The target is the Restriction system protein Mrr-like N-terminal domain-containing protein from Candidatus Campbellbacteria.

Target sequence, possibly a single domain of the protein: MNELKTKINDLEKRVIKLEEKILGNKIENKRPKPQSIREFLSTKNINNDRERTLAIAYFFEVVEGNELFNVNDLKKYFSLAKFKAPTNLNDQINKNANFIMEAKDKKEGMKAWTLTDTGEKEVENNLRKENE

Starting nanobody (VHH) sequence: EVQLVESGGGLVQAGGSLRLSCAASGFTFSSNAMTWYRQAPGKEREWVAAILPSGDTFYADSVKGRFTISRDNSKNTVYLQMNSLKPEDTAVYYCNVLIQYESRQKLQYWGQGTQVTVSS

Predicted starting complex, target first:
Amino acid sequence: MNELKTKINDLEKRVIKLEEKILGNKIENKRPKPQSIREFLSTKNINNDRERTLAIAYFFEVVEGNELFNVNDLKKYFSLAKFKAPTNLNDQINKNANFIMEAKDKKEGMKAWTLTDTGEKEVENNLRKENE
Amino acid sequence: EVQLVESGGGLVQAGGSLRLSCAASGFTFSSNAMTWYRQAPGKEREWVAAILPSGDTFYADSVKGRFTISRDNSKNTVYLQMNSLKPEDTAVYYCNVLIQYESRQKLQYWGQGTQVTVSS
Repeated sequence: MNELKTKINDLEKRVIKLEEKILGNKIENKRPKPQSIREFLSTKNINNDRERTLAIAYFFEVVEGNELFNVNDLKKYFSLAKFKAPTNLNDQINKNANFIMEAKDKKEGMKAWTLTDTGEKEVENNLRKENE
Repeated sequence: EVQLVESGGGLVQAGGSLRLSCAASGFTFSSNAMTWYRQAPGKEREWVAAILPSGDTFYADSVKGRFTISRDNSKNTVYLQMNSLKPEDTAVYYCNVLIQYESRQKLQYWGQGTQVTVSS
């Protein structure tokens, strides 16, 4: 049990709230918020495999700083996030065609992909439920 | 030329603290996410923490609550404050950046690493 970790997280939230109150609208960057992949996904409106695939790709590429992803990378990260990977991840990537593009280079001998700028912004700002 | 230079490693007793720094040059620092990894002997390199241009931070479960990543854009430097250190944190710590160049070319760059050793 990590009671101290919980207290530190609570204190961080309180500090962020106080800083917002003191600084008002001068803070342009979001405050630091500790997140794991599972916590990151819980902050997004994810209700289907298309959206989950996009958010996981974002975490792998943008948060962890990896150049490209392939379906094996995504399968691994679905597992890390405690979700069963879709049977056809290529289909989920294709459903994200406005947000994910095929890279010029292969990775480990497989097709590789990268997020578009629009895809990064979609995860950061707008990730929505499929039934909206 | 992209360069990342880590510093601040050393020997510390369990329960102690260290602050790592990574000085960056050769790219627009404020526009890029910065990441820390670590590698213990005989183990795979492990992601530790990241900080985005927005200031959002992310942590591996093993370090969340003990480590704090931060950045100073005026000094092109990212920091890792490590508190409540455990022998399991013993590793070489690496700074990393993924930089997007023209037309979706993204390249990953690494520092040479700084050794952190936590004695029991």

All structures and binding effects here are computed, not measured, and may be mistaken.

Round 1 changes the binder's glutamine 108 to serine (numbering runs sequentially along each chain). In CDR3, Gln108 hydrogen bonds to the backbone of target Gly65 and lies against target Glu67, to which its own backbone also bonds. Predicted binding is much weaker. The variant cannot be placed reliably on the target; serine may be too short to reach Gly65.

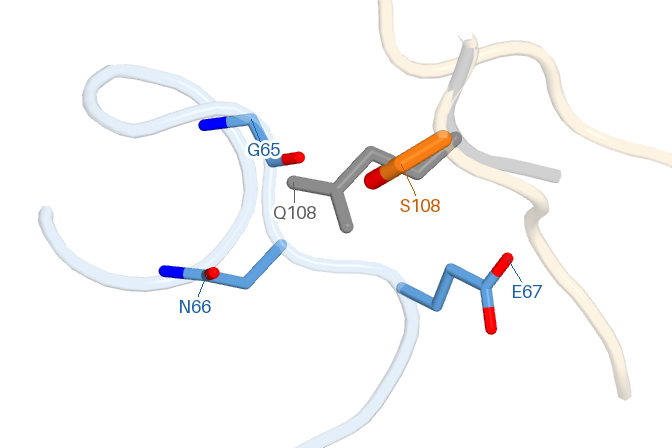
Glutamine 108 to serine, overlaid on the earlier pose, with the old side chain gray, the new one orange and target Gly65, Asn66 and Glu67 blue. These views use one predicted model apiece and draw its polar contacts as dashes; some don't hold up in repeat predictions, and the text doesn't count them.

Round 2 alters CDR2: aspartate 56 to tyrosine, threonine 57 to arginine and phenylalanine 58 to isoleucine. Asp56 has no stable contact, Thr57 grazes target residues 33 to 35, and Phe58 rests on target Gln35, Phe40, Phe59 and Val63. The calculation strongly disfavors the set and finds no dependable pose. Removing an aromatic ring from this largely hydrophobic patch is one plausible cause.

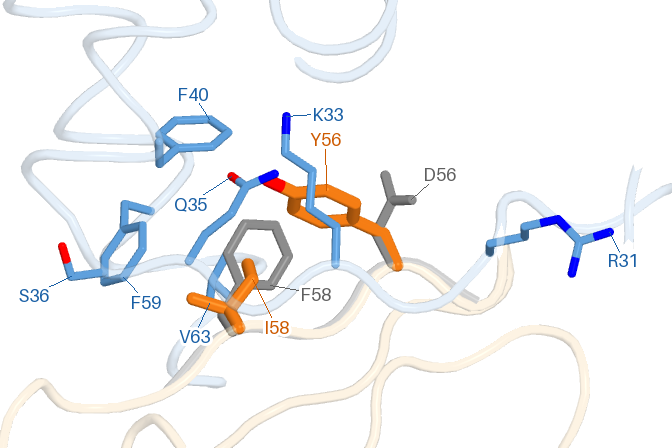
Phenylalanine 58 to isoleucine and aspartate 56 to tyrosine, overlaid near target Gln35, Phe40 and Val63.

Round 3 changes glutamine 108 to arginine, again replacing the partner of target Gly65 and Glu67. Predicted binding is far weaker than for the starting design. No clear binding mode emerges, so there are no contacts to explain why.

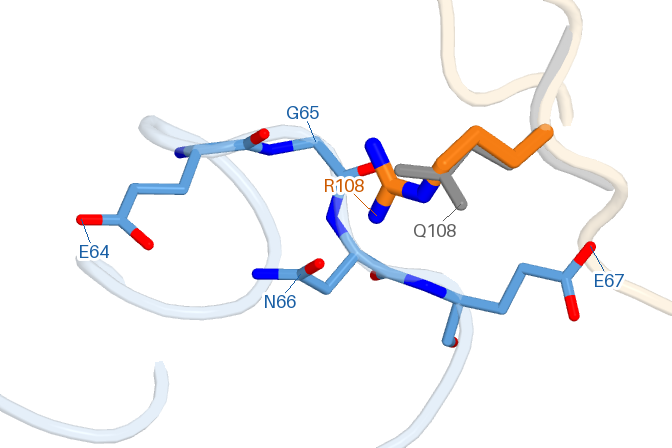
Glutamine 108 to arginine, overlaid beside target Glu64 through Glu67.

Round 4 combines threonine 35 to arginine, in CDR1, with glutamine 108 to arginine. Thr35 sits against target Glu64, next to the loop that Gln108 contacts. Predicted binding is stronger, and the pair enters the working design.

In a shifted pose, Arg35 hydrogen bonds to the backbone of target Val62 and Val63. Arg108 bonds to target Gly65 and Asn66 and forms a salt bridge with Glu67. Binder Leu52 now meets target Tyr58, while binder Tyr59 loses a backbone bond to target Gln35. Only Arg35 separates this variant from round 3, so it accounts for the rescue. It probably suits the site because a target helix ends here, leaving carbonyl oxygens free to accept bonds from a positive side chain.

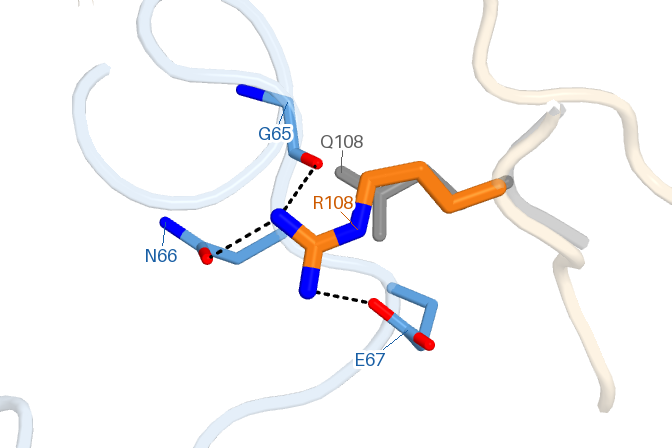
Glutamine 108 to arginine by target Gly65, Asn66 and Glu67, with the old binder overlaid on the new pose.

Round 5 changes arginine 35 to isoleucine, tyrosine 59 to lysine and leucine 98 to tyrosine. Arg35 holds the helix end, Tyr59 in CDR2 brushes target Ser36, and Leu98 in CDR3 covers target Glu61 and Gly65 through Glu67. The combination is heavily disfavored by the calculation, and its placement is uncertain. Isoleucine cannot supply arginine's hydrogen bonds, and tyrosine may crowd the target loop.

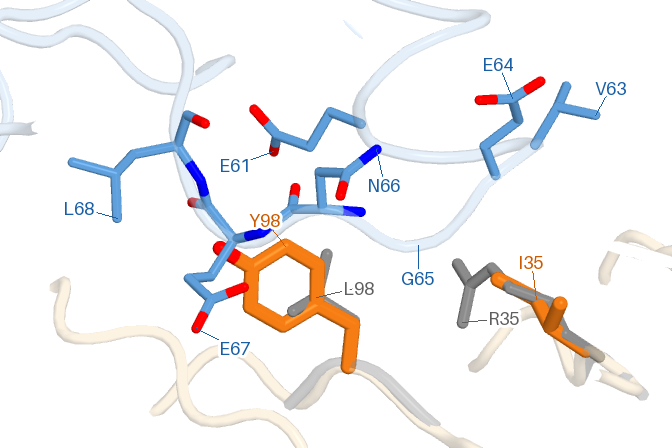
Leucine 98 to tyrosine and arginine 35 to isoleucine, overlaid near target Glu61 and Val63 through Leu68.

Round 6 changes phenylalanine 58 to glutamate and arginine 108 to phenylalanine. Phe58 lies on target Phe40 and Val63, and Arg108 bonds to the Gly65 to Glu67 loop. Much weaker binding is predicted. Both new residues keep the same neighbors, but position 108 loses its hydrogen bonds and salt bridge. The chemistry looks mismatched twice, with a charge on a hydrophobic patch and a nonpolar ring on a polar loop.

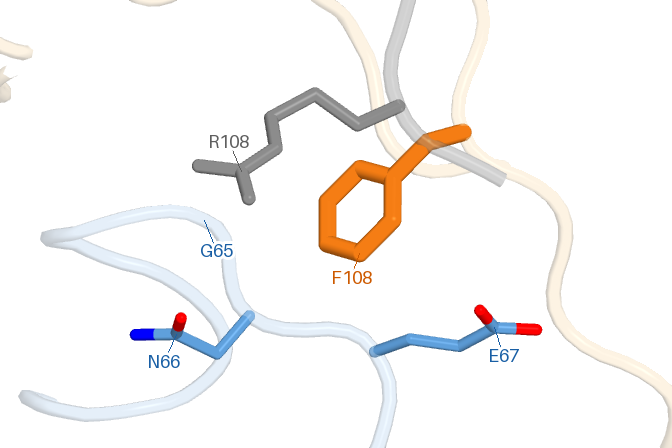
Arginine 108 to phenylalanine, with target Gly65, Asn66 and Glu67.

Round 7 makes two CDR3 changes, asparagine 96 to aspartate and lysine 106 to glutamine. Asn96 skims target Gly65, while Lys106 forms salt bridges with target Glu61 and Glu120 and bonds to the backbone of Leu115. The calculation strongly disfavors the pair. Gln106 hydrogen bonds to target Glu61 and Thr114 but cannot form salt bridges, and Asp96 has no lasting contact. Both changes make the binder more negative, probably a liability against this acidic surface.

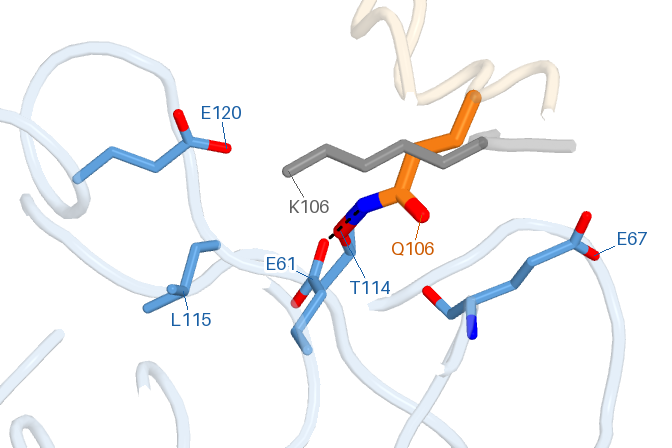
Lysine 106 to glutamine, with target Glu61, Thr114, Leu115 and Glu120.

Round 8 changes alanine 50 to leucine and leucine 52 to tyrosine in CDR2. Ala50 touches target Val63, and Leu52 touches target Tyr58. Predicted binding is much weaker, with no trustworthy pose. Both replacements are larger, so they may overfill a close fit.

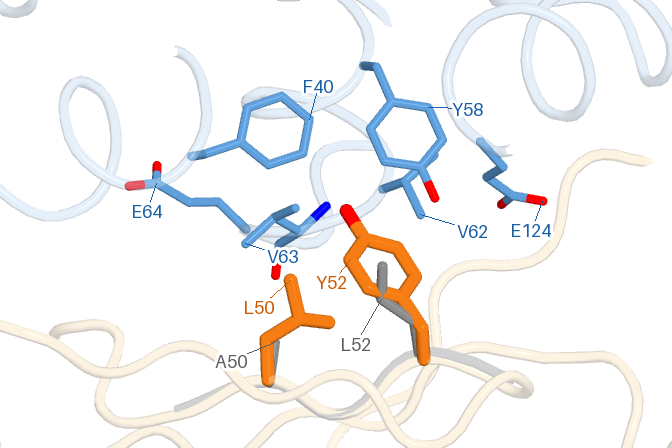
Leucine 52 to tyrosine and alanine 50 to leucine, overlaid near target Tyr58, Val62 and Val63.

Round 9 changes only lysine 106 to threonine, at the position bridging target Glu61 and Glu120. This is strongly disfavored by the calculation, which settles on no reliable complex. The single change shows that Lys106 matters, most likely because a short, neutral side chain cannot pair with those two carboxylates.

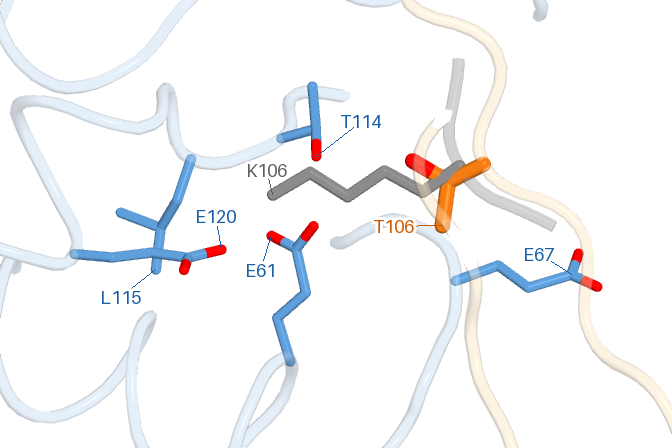
Lysine 106 to threonine, with target Glu61, Thr114 and Glu120.

Round 10 changes arginine 35 to serine and leucine 52 to glutamate. Arg35 bonds to the backbone of target Val62 and Val63, and Leu52 leans on target Tyr58. Predicted binding is far weaker, and the docking is unresolved. Serine probably falls short of the helix end, while glutamate brings negative charge toward an already acidic site.

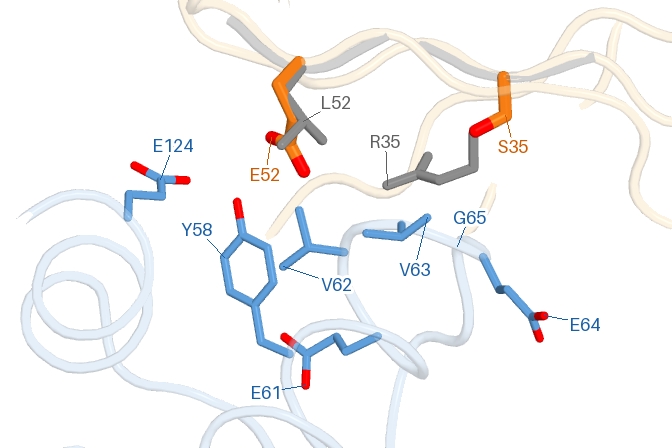
Arginine 35 to serine and leucine 52 to glutamate, overlaid near target Tyr58, Val62, Val63 and Glu124.

Round 11 changes asparagine 96 to glutamate and serine 103 to arginine in CDR3. Asn96 only grazes target Gly65, and Ser103 has no regular partner. The calculation disfavors the pair by a wide margin and gives no firm pose. The old contacts do not explain so large an effect, although an acid at position 96 also featured in round 7.

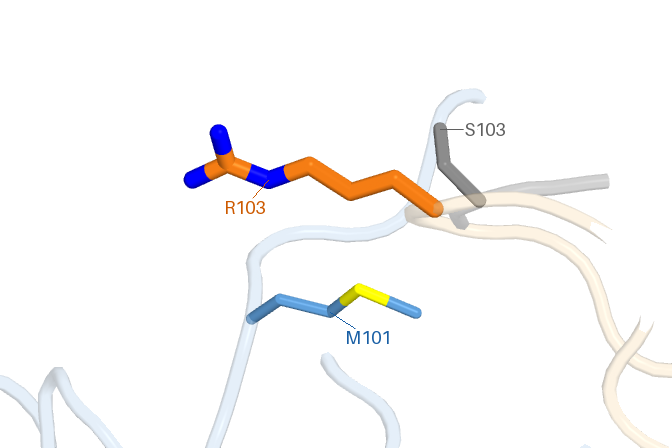
Serine 103 to arginine, with target Met101.

Round 12 changes phenylalanine 58 to proline and, in CDR3, glutamate 102 to serine and arginine 104 to aspartate. Phe58 covers target Phe40 and Val63, Glu102 has no stable contact, and Arg104 lies on target Met101 and shares a backbone hydrogen bond with target Lys104. Predicted binding is much weaker, with no convincing placement. Proline removes the aromatic ring and may distort CDR2, though the charge reversal at 104 could also contribute.

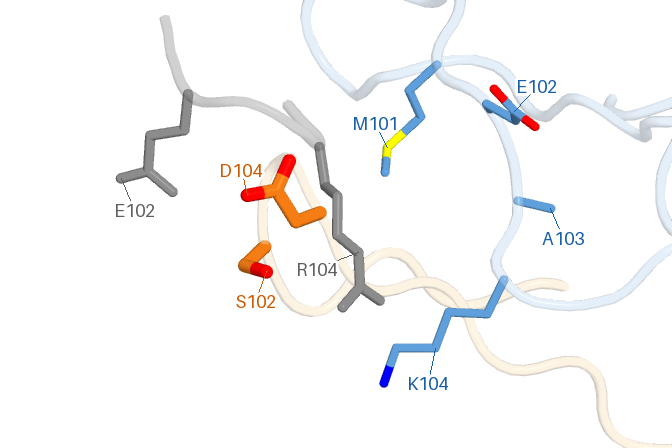
Arginine 104 to aspartate and glutamate 102 to serine, with target Met101 through Lys104.

Round 13 changes phenylalanine 58 to tyrosine, adding a hydroxyl to the ring that meets target Phe40 and Val63. The calculation favors it, and it joins the working design. The binder's Tyr58 touches the same residues, so the contacts do not explain the gain. Tyrosine may preserve the aromatic packing while offering a more polar edge to water.

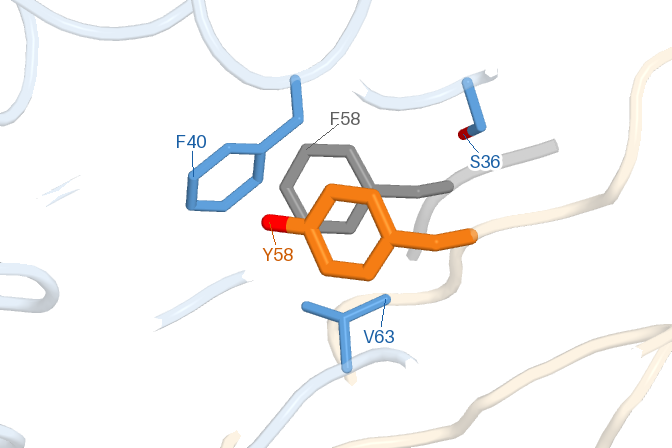
Phenylalanine 58 to tyrosine, with target Ser36, Phe40 and Val63.

Round 14 changes tyrosine 59 to threonine, serine 103 to asparagine and glutamine 105 to threonine. Tyr59 brushes target Ser36, Ser103 has no steady partner, and Gln105 in CDR3 hydrogen bonds to target Asp105. Predicted binding is weaker. The pose shifts, Thr59 only skims target Pro34 through Ser36, and neither Asn103 nor Thr105 holds a contact. Losing the Asp105 bond, along with the backbone bond from binder Arg104 to target Lys104, may loosen CDR3.

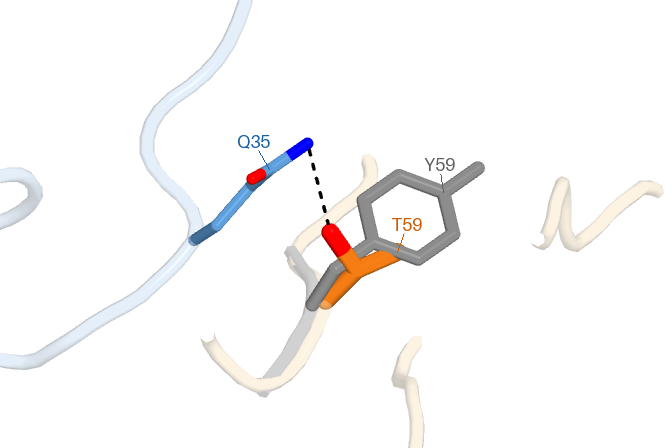
Tyrosine 59 to threonine by target Gln35, with the old binder overlaid on the new pose.

Round 15 changes serine 103 to glutamate and lysine 106 to leucine. Ser103 makes no lasting contact, whereas Lys106 pairs with target Glu61 and Glu120 and bonds to Thr114 and Leu115. The variant is strongly disfavored by the calculation and has no well-defined pose. As in rounds 7 and 9, losing the positive charge at 106 is a likely cause.

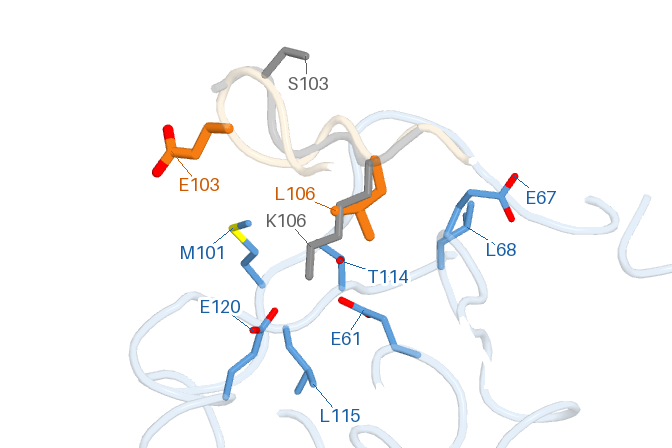
Lysine 106 to leucine and serine 103 to glutamate, overlaid near target Glu61, Met101 and Glu120.

Round 16 changes alanine 50 to tyrosine, leucine 52 to arginine and arginine 104 to serine. The old residues contact target Val63, Tyr58 and the Lys104 backbone, respectively. Far weaker binding is predicted, and the arrangement of the complex is unclear. Added bulk at 50 and 52 is again a suspect, but its effect cannot be separated from the change at 104.

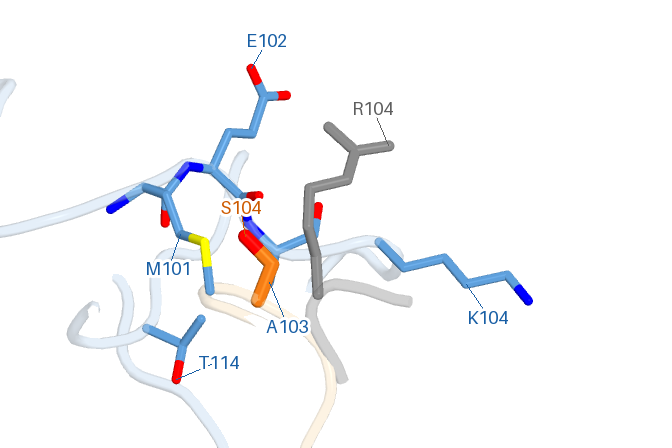
Arginine 104 to serine, overlaid near target Met101 through Lys104 and Thr114.

Round 17 changes proline 53 to lysine in CDR2, with leucine 98 to serine and serine 103 to glycine. Pro53 and Ser103 lack stable contacts, while Leu98 rests on target Glu61 and Gly65 through Glu67. Predicted binding is stronger, and all three pass into the working design.

The pose shifts, Lys53 forms a salt bridge with target Glu124, and binder Leu52 reaches target Val63. Ser98 only grazes target Gly65, and Gly103 lightly touches target Met101 and Asp117. Binder Arg104 loses its backbone bond, and Lys106 gives up its bonds to target Thr114 and Leu115 but keeps its salt bridges. The new charge pair may outweigh these losses, although no variant tests it alone.

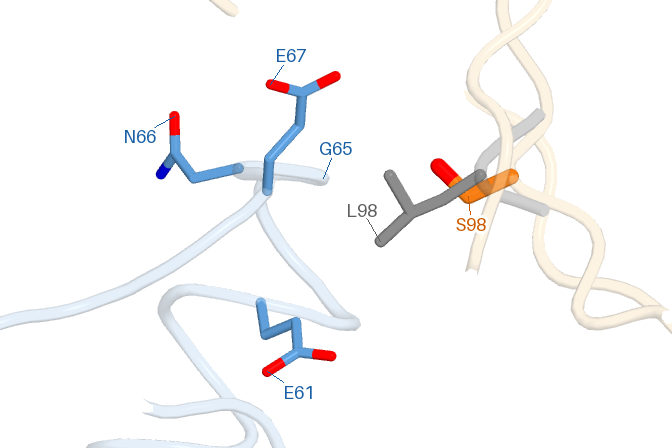
Leucine 98 to serine, with target Glu61, Gly65, Asn66 and Glu67.

Round 18 changes arginine 35 to threonine, glycine 103 to glutamine and arginine 108 to glycine. Arg35 bonds to target Val62 and Val63, Gly103 skims target Met101 and Asp117, and Arg108 bonds to target Gly65 and lies against Glu67. The calculation strongly disfavors the set and cannot place it securely. Removing both arginines probably releases the helix end and the loop that follows it.

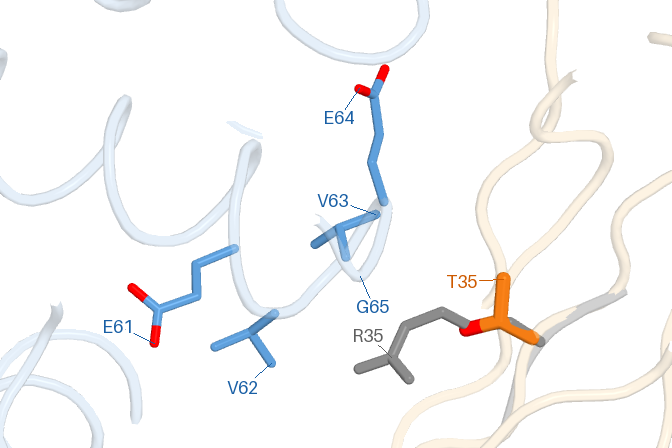
Arginine 35 to threonine, overlaid near target Glu61 through Gly65.

The best design overall is the working design from round 17, whose predicted binding is much stronger than at the start and whose interface is modelled with confidence. It carries Arg35, Lys53, Tyr58, Ser98, Gly103 and Arg108.

Final sequence: EVQLVESGGGLVQAGGSLRLSCAASGFTFSSNAMRWYRQAPGKEREWVAAILKSGDTYYADSVKGRFTISRDNSKNTVYLQMNSLKPEDTAVYYCNVSIQYEGRQKLRYWGQGTQVTVSS

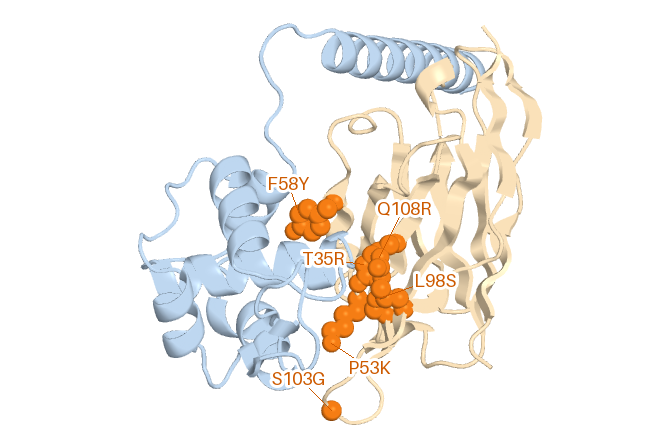
The final complex, with the target pale blue, the binder pale orange and side chains that differ from the start as orange spheres.

Against this target, the predictions favor long, positive side chains placed where they can reach acids or exposed backbone. Binder Arg35 caps the helix end at target Val62 and Val63, and Lys106 bridges target Glu61 and Glu120; both are supported by single-change comparisons. Lys53, facing target Glu124, and Arg108, on target Gly65 and Glu67, fit the pattern with less direct support, and Arg108 is favored only in designs that also have Arg35.

The predictions also favor an aromatic ring at binder position 58, preferably tyrosine, over target Phe40 and Val63, with compact Ala50 and aliphatic Leu52 beside Val63. Untested framework residues complete the modelled interface: Tyr37 and Trp47 on target Glu64, and Lys64 on target Pro34 and Glu39. The calculation disfavors neutral residues at 106 and shorter ones in place of Arg35. On the weaker evidence of combined changes, it also disfavors extra bulk at 50 and 52, nonaromatic residues at 58, tiny or nonpolar residues at 108, and new acids facing this acidic surface.